# Shaping a nanobody against a bacterial sorting domain

The target was a secretion system C-terminal sorting domain-containing protein from *Aquipluma nitroreducens*, possibly represented here by a single domain. Its site spanned β-strands and neighbouring loops, where hydrophobic side chains lay among lysines and polar groups.

Target sequence: MSQKDGALVSGIITENQTFFIKKIFPNPVKDIVTVDVNTVSSGNIQVSLYNILGTEVKKFEPIYLSQGEQQFQLDLSILKQGIYILKVNMSGQVFSQVVKKS

Starting nanobody: EVQLLESGGGLVQPGGSLRLSCAASGRTSSIDIMGWFRQAPGKGREFVATILWDDGFTYYGDSVKGRFTISRDNSKNTAYLQMNSLRAEDTAVYYCAAKRLPGEYEDGPGGSFYWGQGTQVTVSS

Backbone model:
């Protein structure tokens, strides 16, 4: 579901949502960012970082998560300072968030 | 749509300073990030600096870090680039740029960049 064409109508989330990102921290991040997520069922997630030009600058190895509340860490230590878009994909659903690397 | 208007370019001696301004007008609520790029004759467009509009987080290209400072005044929808310790290799047309970033469940890079007309900076003795 895209928010580009408007706000979420009455906050409705589709019944096919496979995960919910609860928190990504710290932000700004120096080296390691932690992602709190709640998954509907177990499975692999794919995580990538993009720069503001839309170029993928880092692709992480797939991460297996059990069902329920999960936490994982991402090592960003080799990246230059900047503004990045973190993309999390599970079962075709995508979450994006601005990550400020300090 | 968004329109960007640069000002403040000019001729300056090496070691000197200039301050560029970029005023945004139109649908400015669709701007999440503003920044500066530059293009010297015969070269591609080079990233200079960017600022995240909501909290002021900044990021600089390696060639200008420590010498240039980007800032913003949200009440005027304006970004500024303070350029200090200028060198001959800073000679270029400087372009203001602005962009919408993707929302949380948006697949894709967000909006395209909006660009200003450019302002010439010439550093010459």
């Amino acid at each position: 579901m895209s928010q580009k064409d408007g706000a979420l109508v009455s906050g409705i989330i589709t019944e096919n949502q496979t995960f919910f990102i609860k928190k990504i921290f710290p932000n700004p991040v120096k080296d390691i960012v932690t992602v709190d997520v709640n998954t509907v069922s177990s499975g692999n997630i794919q995580v990538s970082l993009y720069n503001i030009l839309g170029t993928e600058v880092k692709k992480f190895e797939p991460i297996y998560l059990s069902q329920g509340e999960q936490q994982f860490q991402l090592d960003l230590s080799i990246l230059k300072q900047g503004i990045y878009i973190l993309k999390v994909n599970m079962s075709g659903q995508v979450f994006s968030q601005v990550v400020k690397k300090s | 749509e968004v329109q960007l208007l640069e000002s403040g370019g000019g001729l300056v001696q090496p070691g000197g300073s200039l301050r560029l301004s970029c005023a945004a007008s139109g649908r400015t609520s669709s701007i999440d990030i503003m920044g500066w790029f530059r293009q010297a004759p015969g070269k591609g467009r080079e990233f200079v600096a960017t600022i995240l509009w909501d909290d002021g987080f900044t990021y600089y290209g390696d060639s200008v870090k420590g010498r240039f400072t980007i800032s913003r005044d949200n009440s005027k929808n304006t970004a500024y680039l303070q350029m200090n310790s200028l060198r001959a290799e800073d000679t270029a047309v400087y372009y203001c740029a602005a962009k919408r970033l993707p929302g949380e469940y948006e697949d894709g890079p967000g909006g395209s960049f909006y660009w200003g007309q450019g302002t010439q900076v010439t550093v010459s003795s």

Numbering runs sequentially along each chain rather than by an antibody scheme, and residues belong to the nanobody unless marked as the target's. All structures and effects described here were predicted by models, and none was checked by experiment. Each round mutated the working design, the best sequence so far.

## The CDR2 and CDR3 contacts

Round 1 tried Phe57Gln + Pro102Val. In CDR2, Phe57 lay against target Pro28, Ile83 and Lys100, while Pro102 in CDR3 touched target Ile85 and Ser96. Predicted binding was greatly reduced, and the variant could not be placed reliably on the target. Losing the aromatic ring, loosening CDR3, or both may have been responsible.

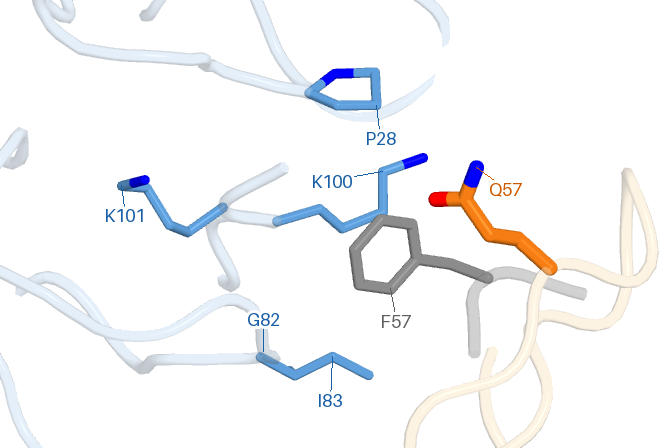
Phe57Gln near target Pro28, Ile83 and Lys100, with the old side chain gray, the new one orange and target residues blue. Here and below, any dashes link polar atoms that lie close in one sampled model; a bond that most other predictions lack is treated as absent in the text.

In round 2, Asp55Ser replaced a CDR2 aspartate that formed a salt bridge with target Lys100. The mutation was predicted to be strongly deleterious, and no trustworthy complex emerged. Serine is small and polar but uncharged, which suggested that the charge pair helped to anchor CDR2.

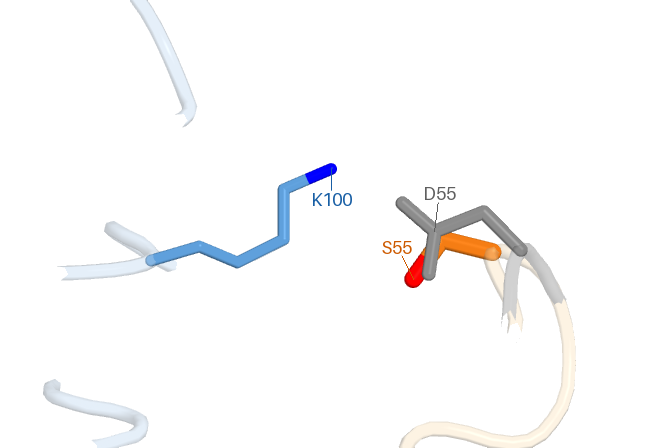
Asp55Ser beside target Lys100, with the variant laid onto the earlier design's pose.

Round 3, Asp55Pro + Asp107Glu, changed the same aspartate along with Asp107, which rested on target Val94. The pair was expected to hurt severely, and the binding arrangement was again uncertain. Losing the charge at position 55 could explain both this result and the last, although proline's rigid backbone or the longer glutamate may also have contributed.

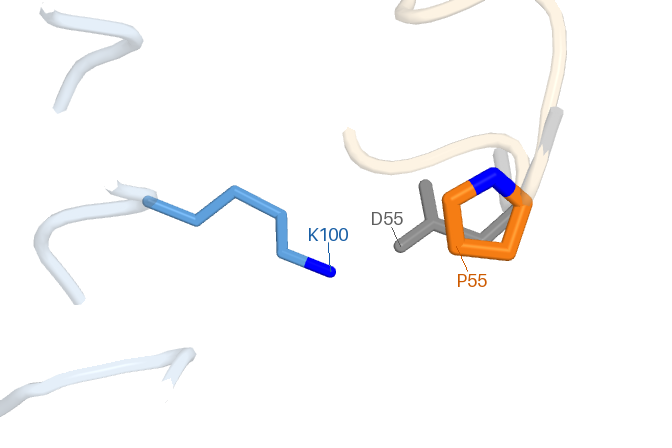
Asp55Pro beside target Lys100, with the variant superimposed on the earlier design's pose.

## CDR1 and the strand-facing stretch of CDR3

Round 4 introduced Ile33Leu + Glu104His. Ile33 in CDR1 touched target Ile52, and Glu104 lay against target Phe95 while pairing its backbone with that of target Ser96. The modelled interface improved, and both mutations entered the working design.

The new residues kept those contacts, and His104 added a hydrogen bond to the backbone of target Ser96, although Leu101 left target Ile85. That bond or a better fit of leucine may have helped, but neither mutation was tested alone.

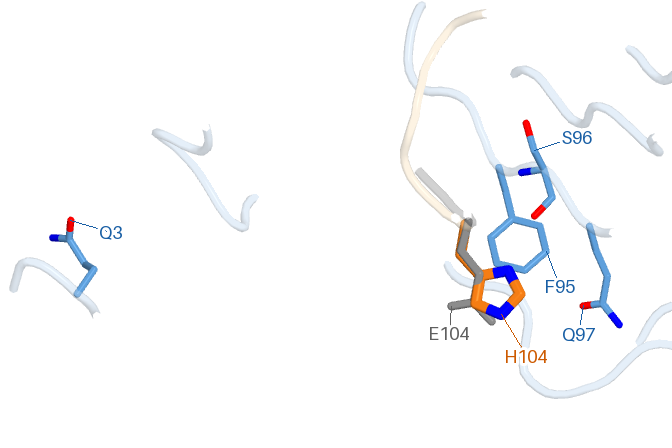
Glu104His alongside target Phe95, Ser96 and Gln97.

In round 5, Pro109Val altered a CDR3 residue that had no consistent contact with the target. This was expected to enhance affinity, and it was carried forward. Valine settled against target Tyr50, Gly54 and Ile85. The gain could have come from covering this largely nonpolar patch or from freeing the backbone of proline's ring.

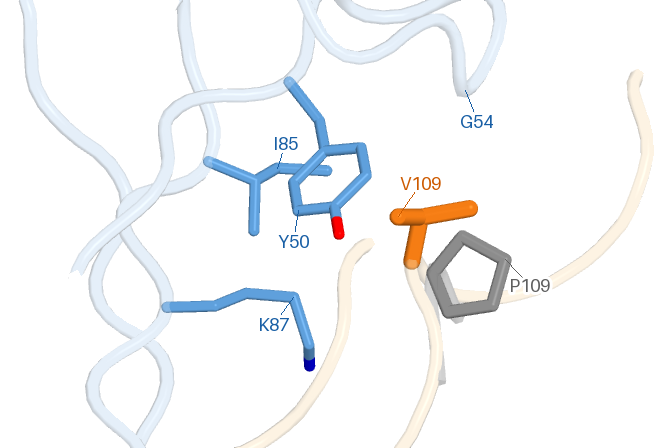
Pro109Val with target Tyr50, Gly54, Ile85 and Lys87.

## Around target Ile83

Round 6 combined Thr50Asp + Gly103Ala. Thr50 in CDR2 only grazed target Ile52 and Ile83, as Gly103 did target Ser96. The modelled interface deteriorated sharply.

Both replacements remained at the margin of contact. Elsewhere, Gly108 lost a backbone hydrogen bond to target Lys87, and Tyr105 gained a bond to the backbone of target Ile21. A carboxylate stripped of water beside isoleucines may have been costly, or alanine may have strained CDR3.

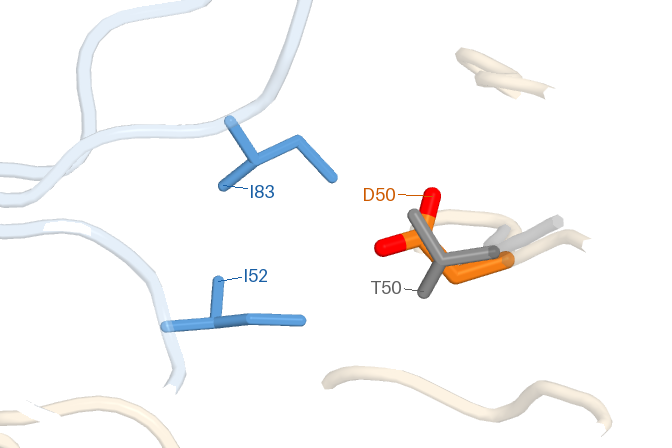
Thr50Asp near target Ile52 and Ile83.

Round 7 made Phe57Glu, exchanging the ring that covered target Pro28, Ile83 and Lys100 for an acid. It was expected to reduce affinity substantially. Glu57 formed a salt bridge with target Lys100 but gave up the other partners, and hydrogen bonds along CDR3 rearranged. An extra charge pair apparently could not replace broad nonpolar contact.

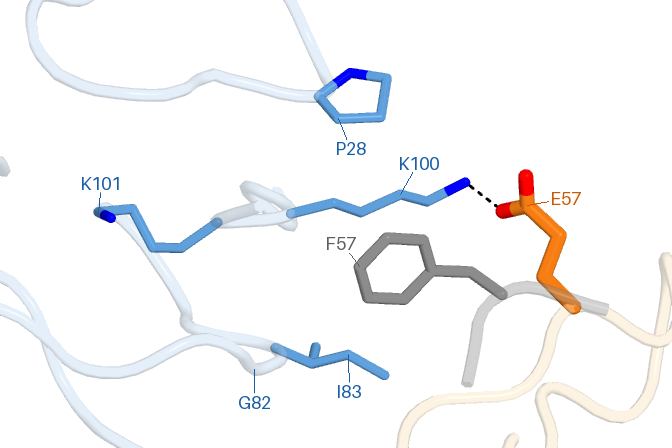
Phe57Glu among target Pro28, Ile83 and Lys100.

Round 8 tested Tyr59Glu, at a CDR2 position that leaned on target Gln81 and Gly82. Predicted binding was improved, and Glu59 joined the working design.

Glutamate contacted target Gly82 and Ile83 and hydrogen-bonded to the latter's backbone. Nearby, the Thr58 backbone bonded to target Gln81, and framework Phe47 reached target Ile52. Since the new acid formed no salt bridge, the benefit more likely came from hydrogen bonding and closer seating of CDR2.

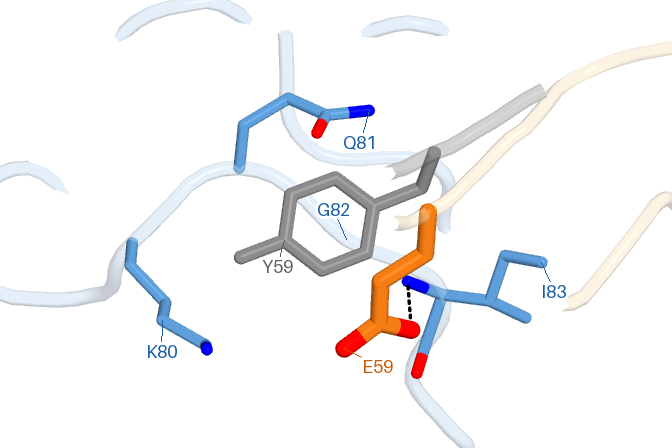
Tyr59Glu beside target Lys80, Gln81, Gly82 and Ile83.

## The surfaces near target Lys87 and Lys100

In round 9, Gly108Phe added a ring to the CDR3 residue whose backbone bonded to target Lys87. The mutation was predicted to be neutral and was not kept. Phe108 only brushed the target, and Val109 withdrew from target Gly54 and Ile85. New contacts may have compensated, as Lys99 bonded to the backbone of target Ile52 and His104 met target Gln97.

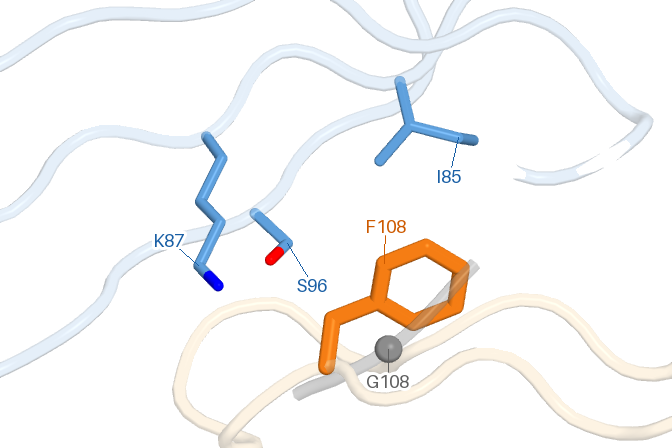
Gly108Phe with target Ile85, Lys87 and Ser96.

Round 10 paired Leu52Phe + Val109Arg. Leu52 in CDR2 sat against target Ile83 and Lys100, and Val109 covered target Tyr50, Gly54 and Ile85. Together the mutations were expected to hurt considerably.

Phe52 touched target Val98 instead, Arg109 made only glancing contact, and Asp107 lost a salt bridge it had acquired with target Lys87. The ring may have fitted poorly, or arginine's positive charge may have been unwelcome near that lysine.

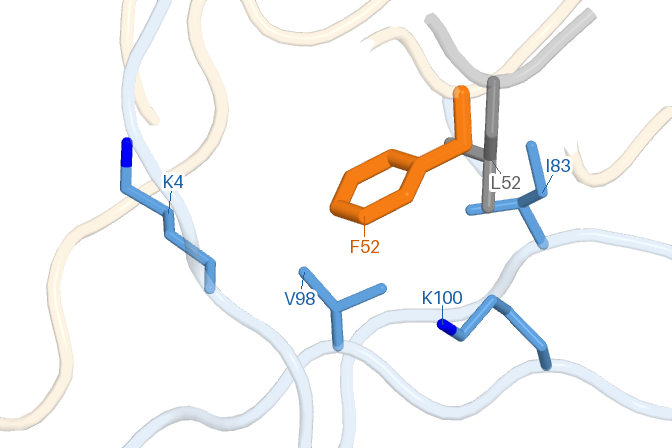
Leu52Phe near target Ile83, Val98 and Lys100.

Round 11 examined Phe57Leu + Tyr105Ser. Phe57 by then spanned target Pro28, Gly82, Ile83 and Lys100, while Tyr105 rested on target Phe95. A large reduction in predicted binding followed. Leu57 retained only target Lys100, and Ser105 merely skimmed target Val94. Smaller side chains probably could not cover what the rings had, though the share of each mutation was unknown.

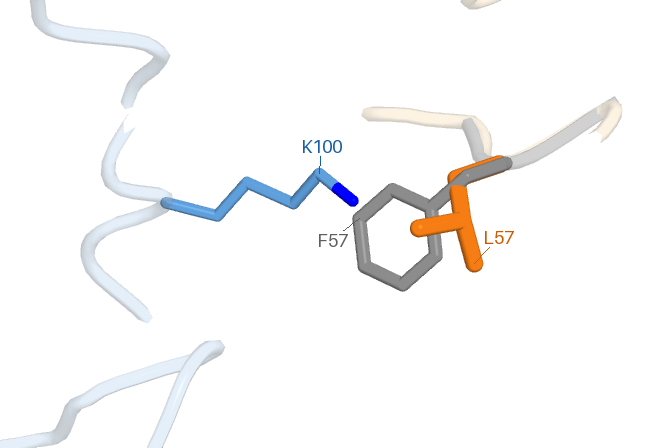
Phe57Leu beside target Lys100, with the old binder laid onto the new pose.

In round 12, Val109Ile enlarged the side chain facing target Tyr50, Gly54 and Ile85. Predicted binding was essentially unchanged, so valine stayed. Isoleucine reached the same partners, while Phe47 lost touch with target Ile52. The additional carbon seemed to be tolerated without offering anything useful.

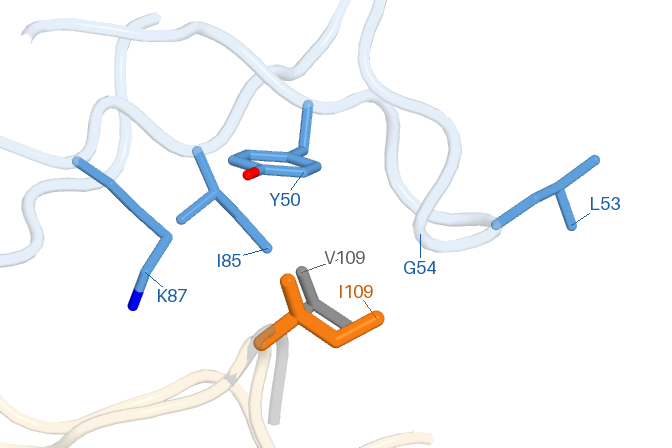
Val109Ile with target Tyr50, Leu53, Gly54 and Ile85.

Round 13 brought Gly108Tyr, again at the glycine that bonded to target Lys87. It was expected neither to help nor to hurt, and glycine was retained. Tyrosine lost that bond and scarcely reached target Ser96. As with phenylalanine, Val109 shed contacts while Lys99 and His104 gained some, suggesting that a ring here rearranged the loop for no net gain.

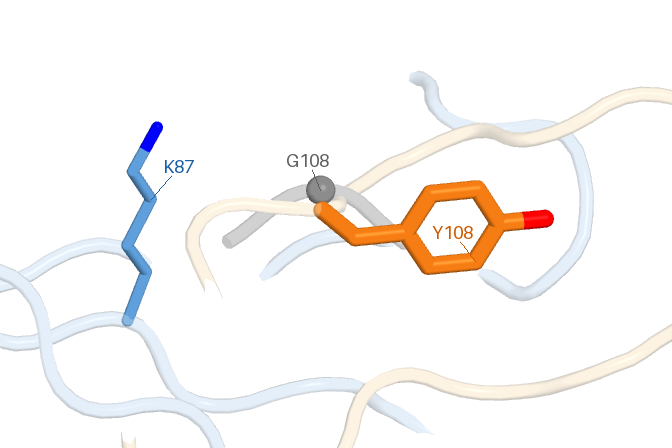
Gly108Tyr near target Lys87.

Round 14 used Leu52Val alone, shortening the side chain that met target Ile83 and Lys100. The prediction was strongly deleterious. Valine kept target Ile83 but no longer touched target Lys100, and some CDR3 contacts shifted. A lysine offers a hydrocarbon stem as well as a charge, and leucine's length was probably needed to reach it.

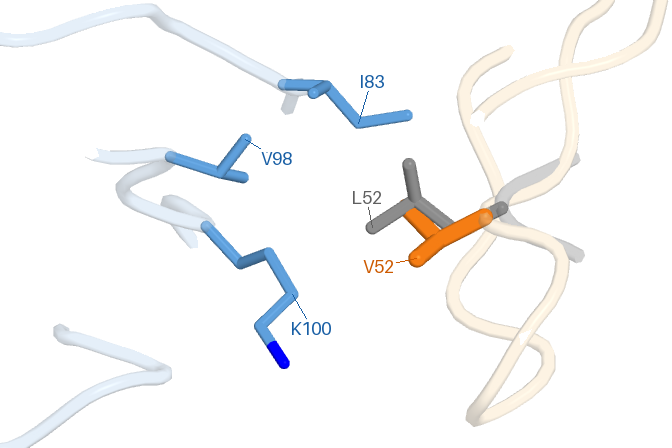
Leu52Val among target Ile83, Val98 and Lys100.

## Along the target strands

In round 15, Gly103Asn placed an amide where glycine had only lightly touched target Ser96. The modelled interface held steady, and the mutation was not adopted. Asparagine was just as peripheral, while His104 gained target Gln97 and Val109 lost target Ile85. Room for a side chain here hinted that Thr50Asp had been the greater problem in round 6.

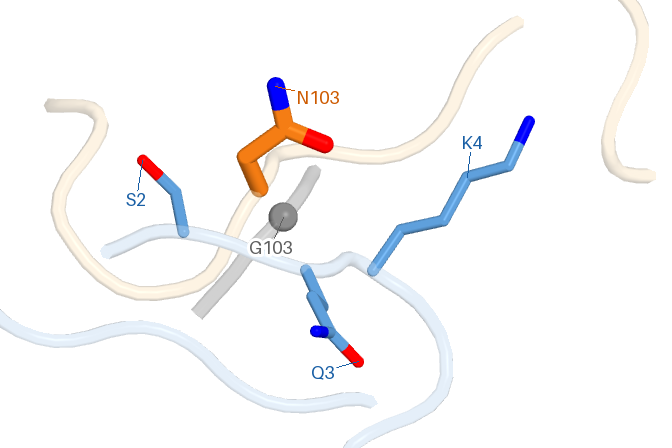
Gly103Asn with target Ser2, Gln3 and Lys4.

Round 16 tried Leu52Glu + Phe57Tyr. Both original residues contacted target Ile83 and Lys100, and Phe57 also reached target Pro28 and Gly82. The combination was expected to reduce affinity greatly.

Glu52 formed a salt bridge with target Lys100 but left target Ile83, and Tyr57 lost target Pro28 and Gly82. As in round 7, trading nonpolar contact for charge may have been costly, although the tyrosine hydroxyl could also have interfered.

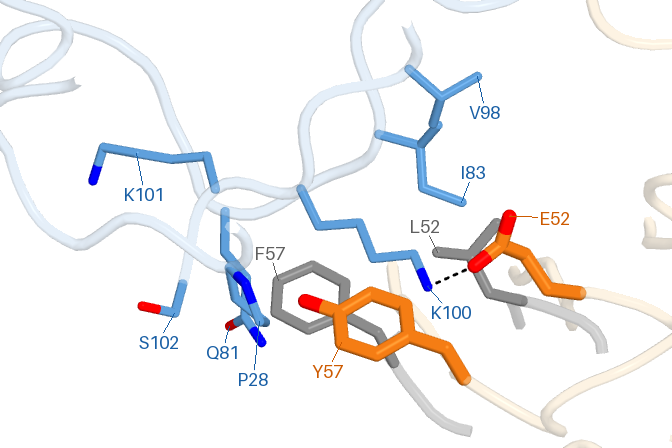
Leu52Glu + Phe57Tyr near target Pro28, Ile83, Val98 and Lys100.

Round 17, Tyr105Thr + Phe113Ser, replaced CDR3 rings that rested on target Phe95 and Leu53, respectively. The modelled interface deteriorated markedly. Neither new residue held a lasting contact, and both Pro102 and Glu106 lost their links to target Ser96. One or both rings probably helped to hold the wider loop in place.

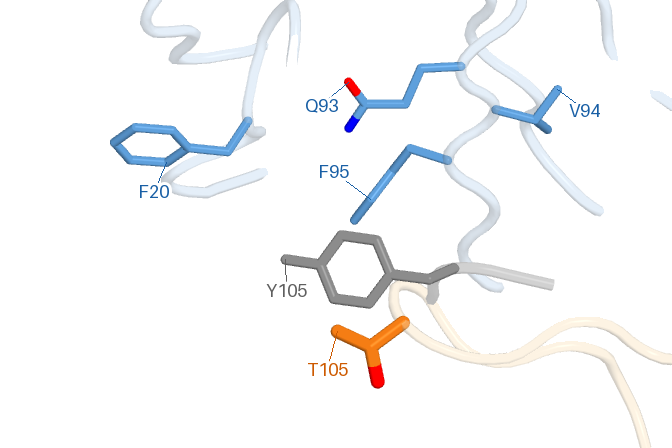
Tyr105Thr with target Phe20, Val94 and Phe95.

In round 18, Val109Gly removed the side chain lying on target Tyr50, Gly54 and Ile85. This was predicted to be neutral, and the working design kept valine. Glycine only grazed target Lys87, and Asp107 lost its salt bridge to that lysine, so the contacts did not readily explain the result. With glycine, valine and isoleucine faring alike, the gain in round 5 probably owed more to removing proline than to added packing.

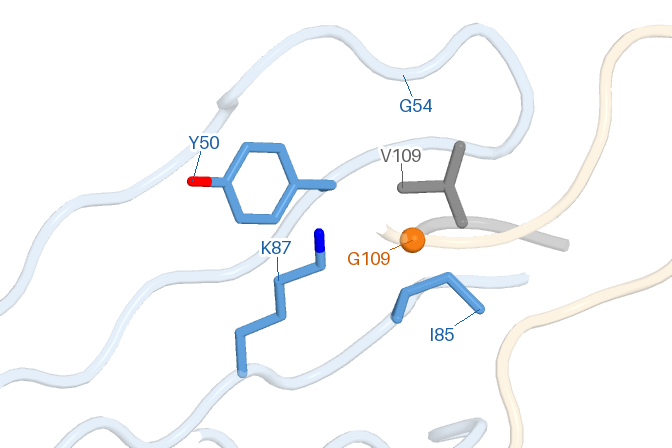
Val109Gly with target Tyr50, Gly54, Ile85 and Lys87.

## The whole interface

The best design overall carried Ile33Leu + Tyr59Glu + Glu104His + Pro109Val. Its predicted binding was greatly improved over the start, and its interface was modelled with confidence.

Final nanobody: EVQLLESGGGLVQPGGSLRLSCAASGRTSSIDLMGWFRQAPGKGREFVATILWDDGFTEYGDSVKGRFTISRDNSKNTAYLQMNSLRAEDTAVYYCAAKRLPGHYEDGVGGSFYWGQGTQVTVSS

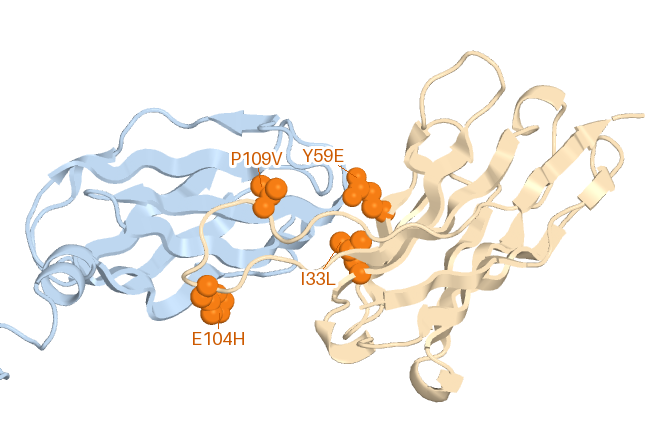
The final complex, with the target pale blue, the nanobody pale orange and side chains that differ from the start as orange spheres.

In CDR2, the predictions favored surrounding target Ile83 and Lys100 with leucine at position 52 and phenylalanine at 57, with aspartate at 55 pairing with the lysine's charge. Glutamate at 59 suited the adjacent target backbone, and framework Asp62 paired with target Lys80. Target Ile52 and Leu53 were met by mostly nonpolar partners, including Leu33, Phe37, Phe47 and Phe113.

In CDR3, the favored models had backbone hydrogen bonds to target Ser96, His104 and Tyr105 against target Phe95, and Asp107 paired with target Lys87. His104 was supported only jointly with Leu33. Position 109 did best with an uncharged residue other than proline, while larger side chains at 103 and 108 added nothing.

The predictions argued against removing the charge at 55, shortening Leu52 or trading Phe57 for a salt bridge. On the weaker evidence of paired mutations, they also discouraged an acid at 50 or 52, arginine at 109, and small polar replacements for the rings at 105 and 113.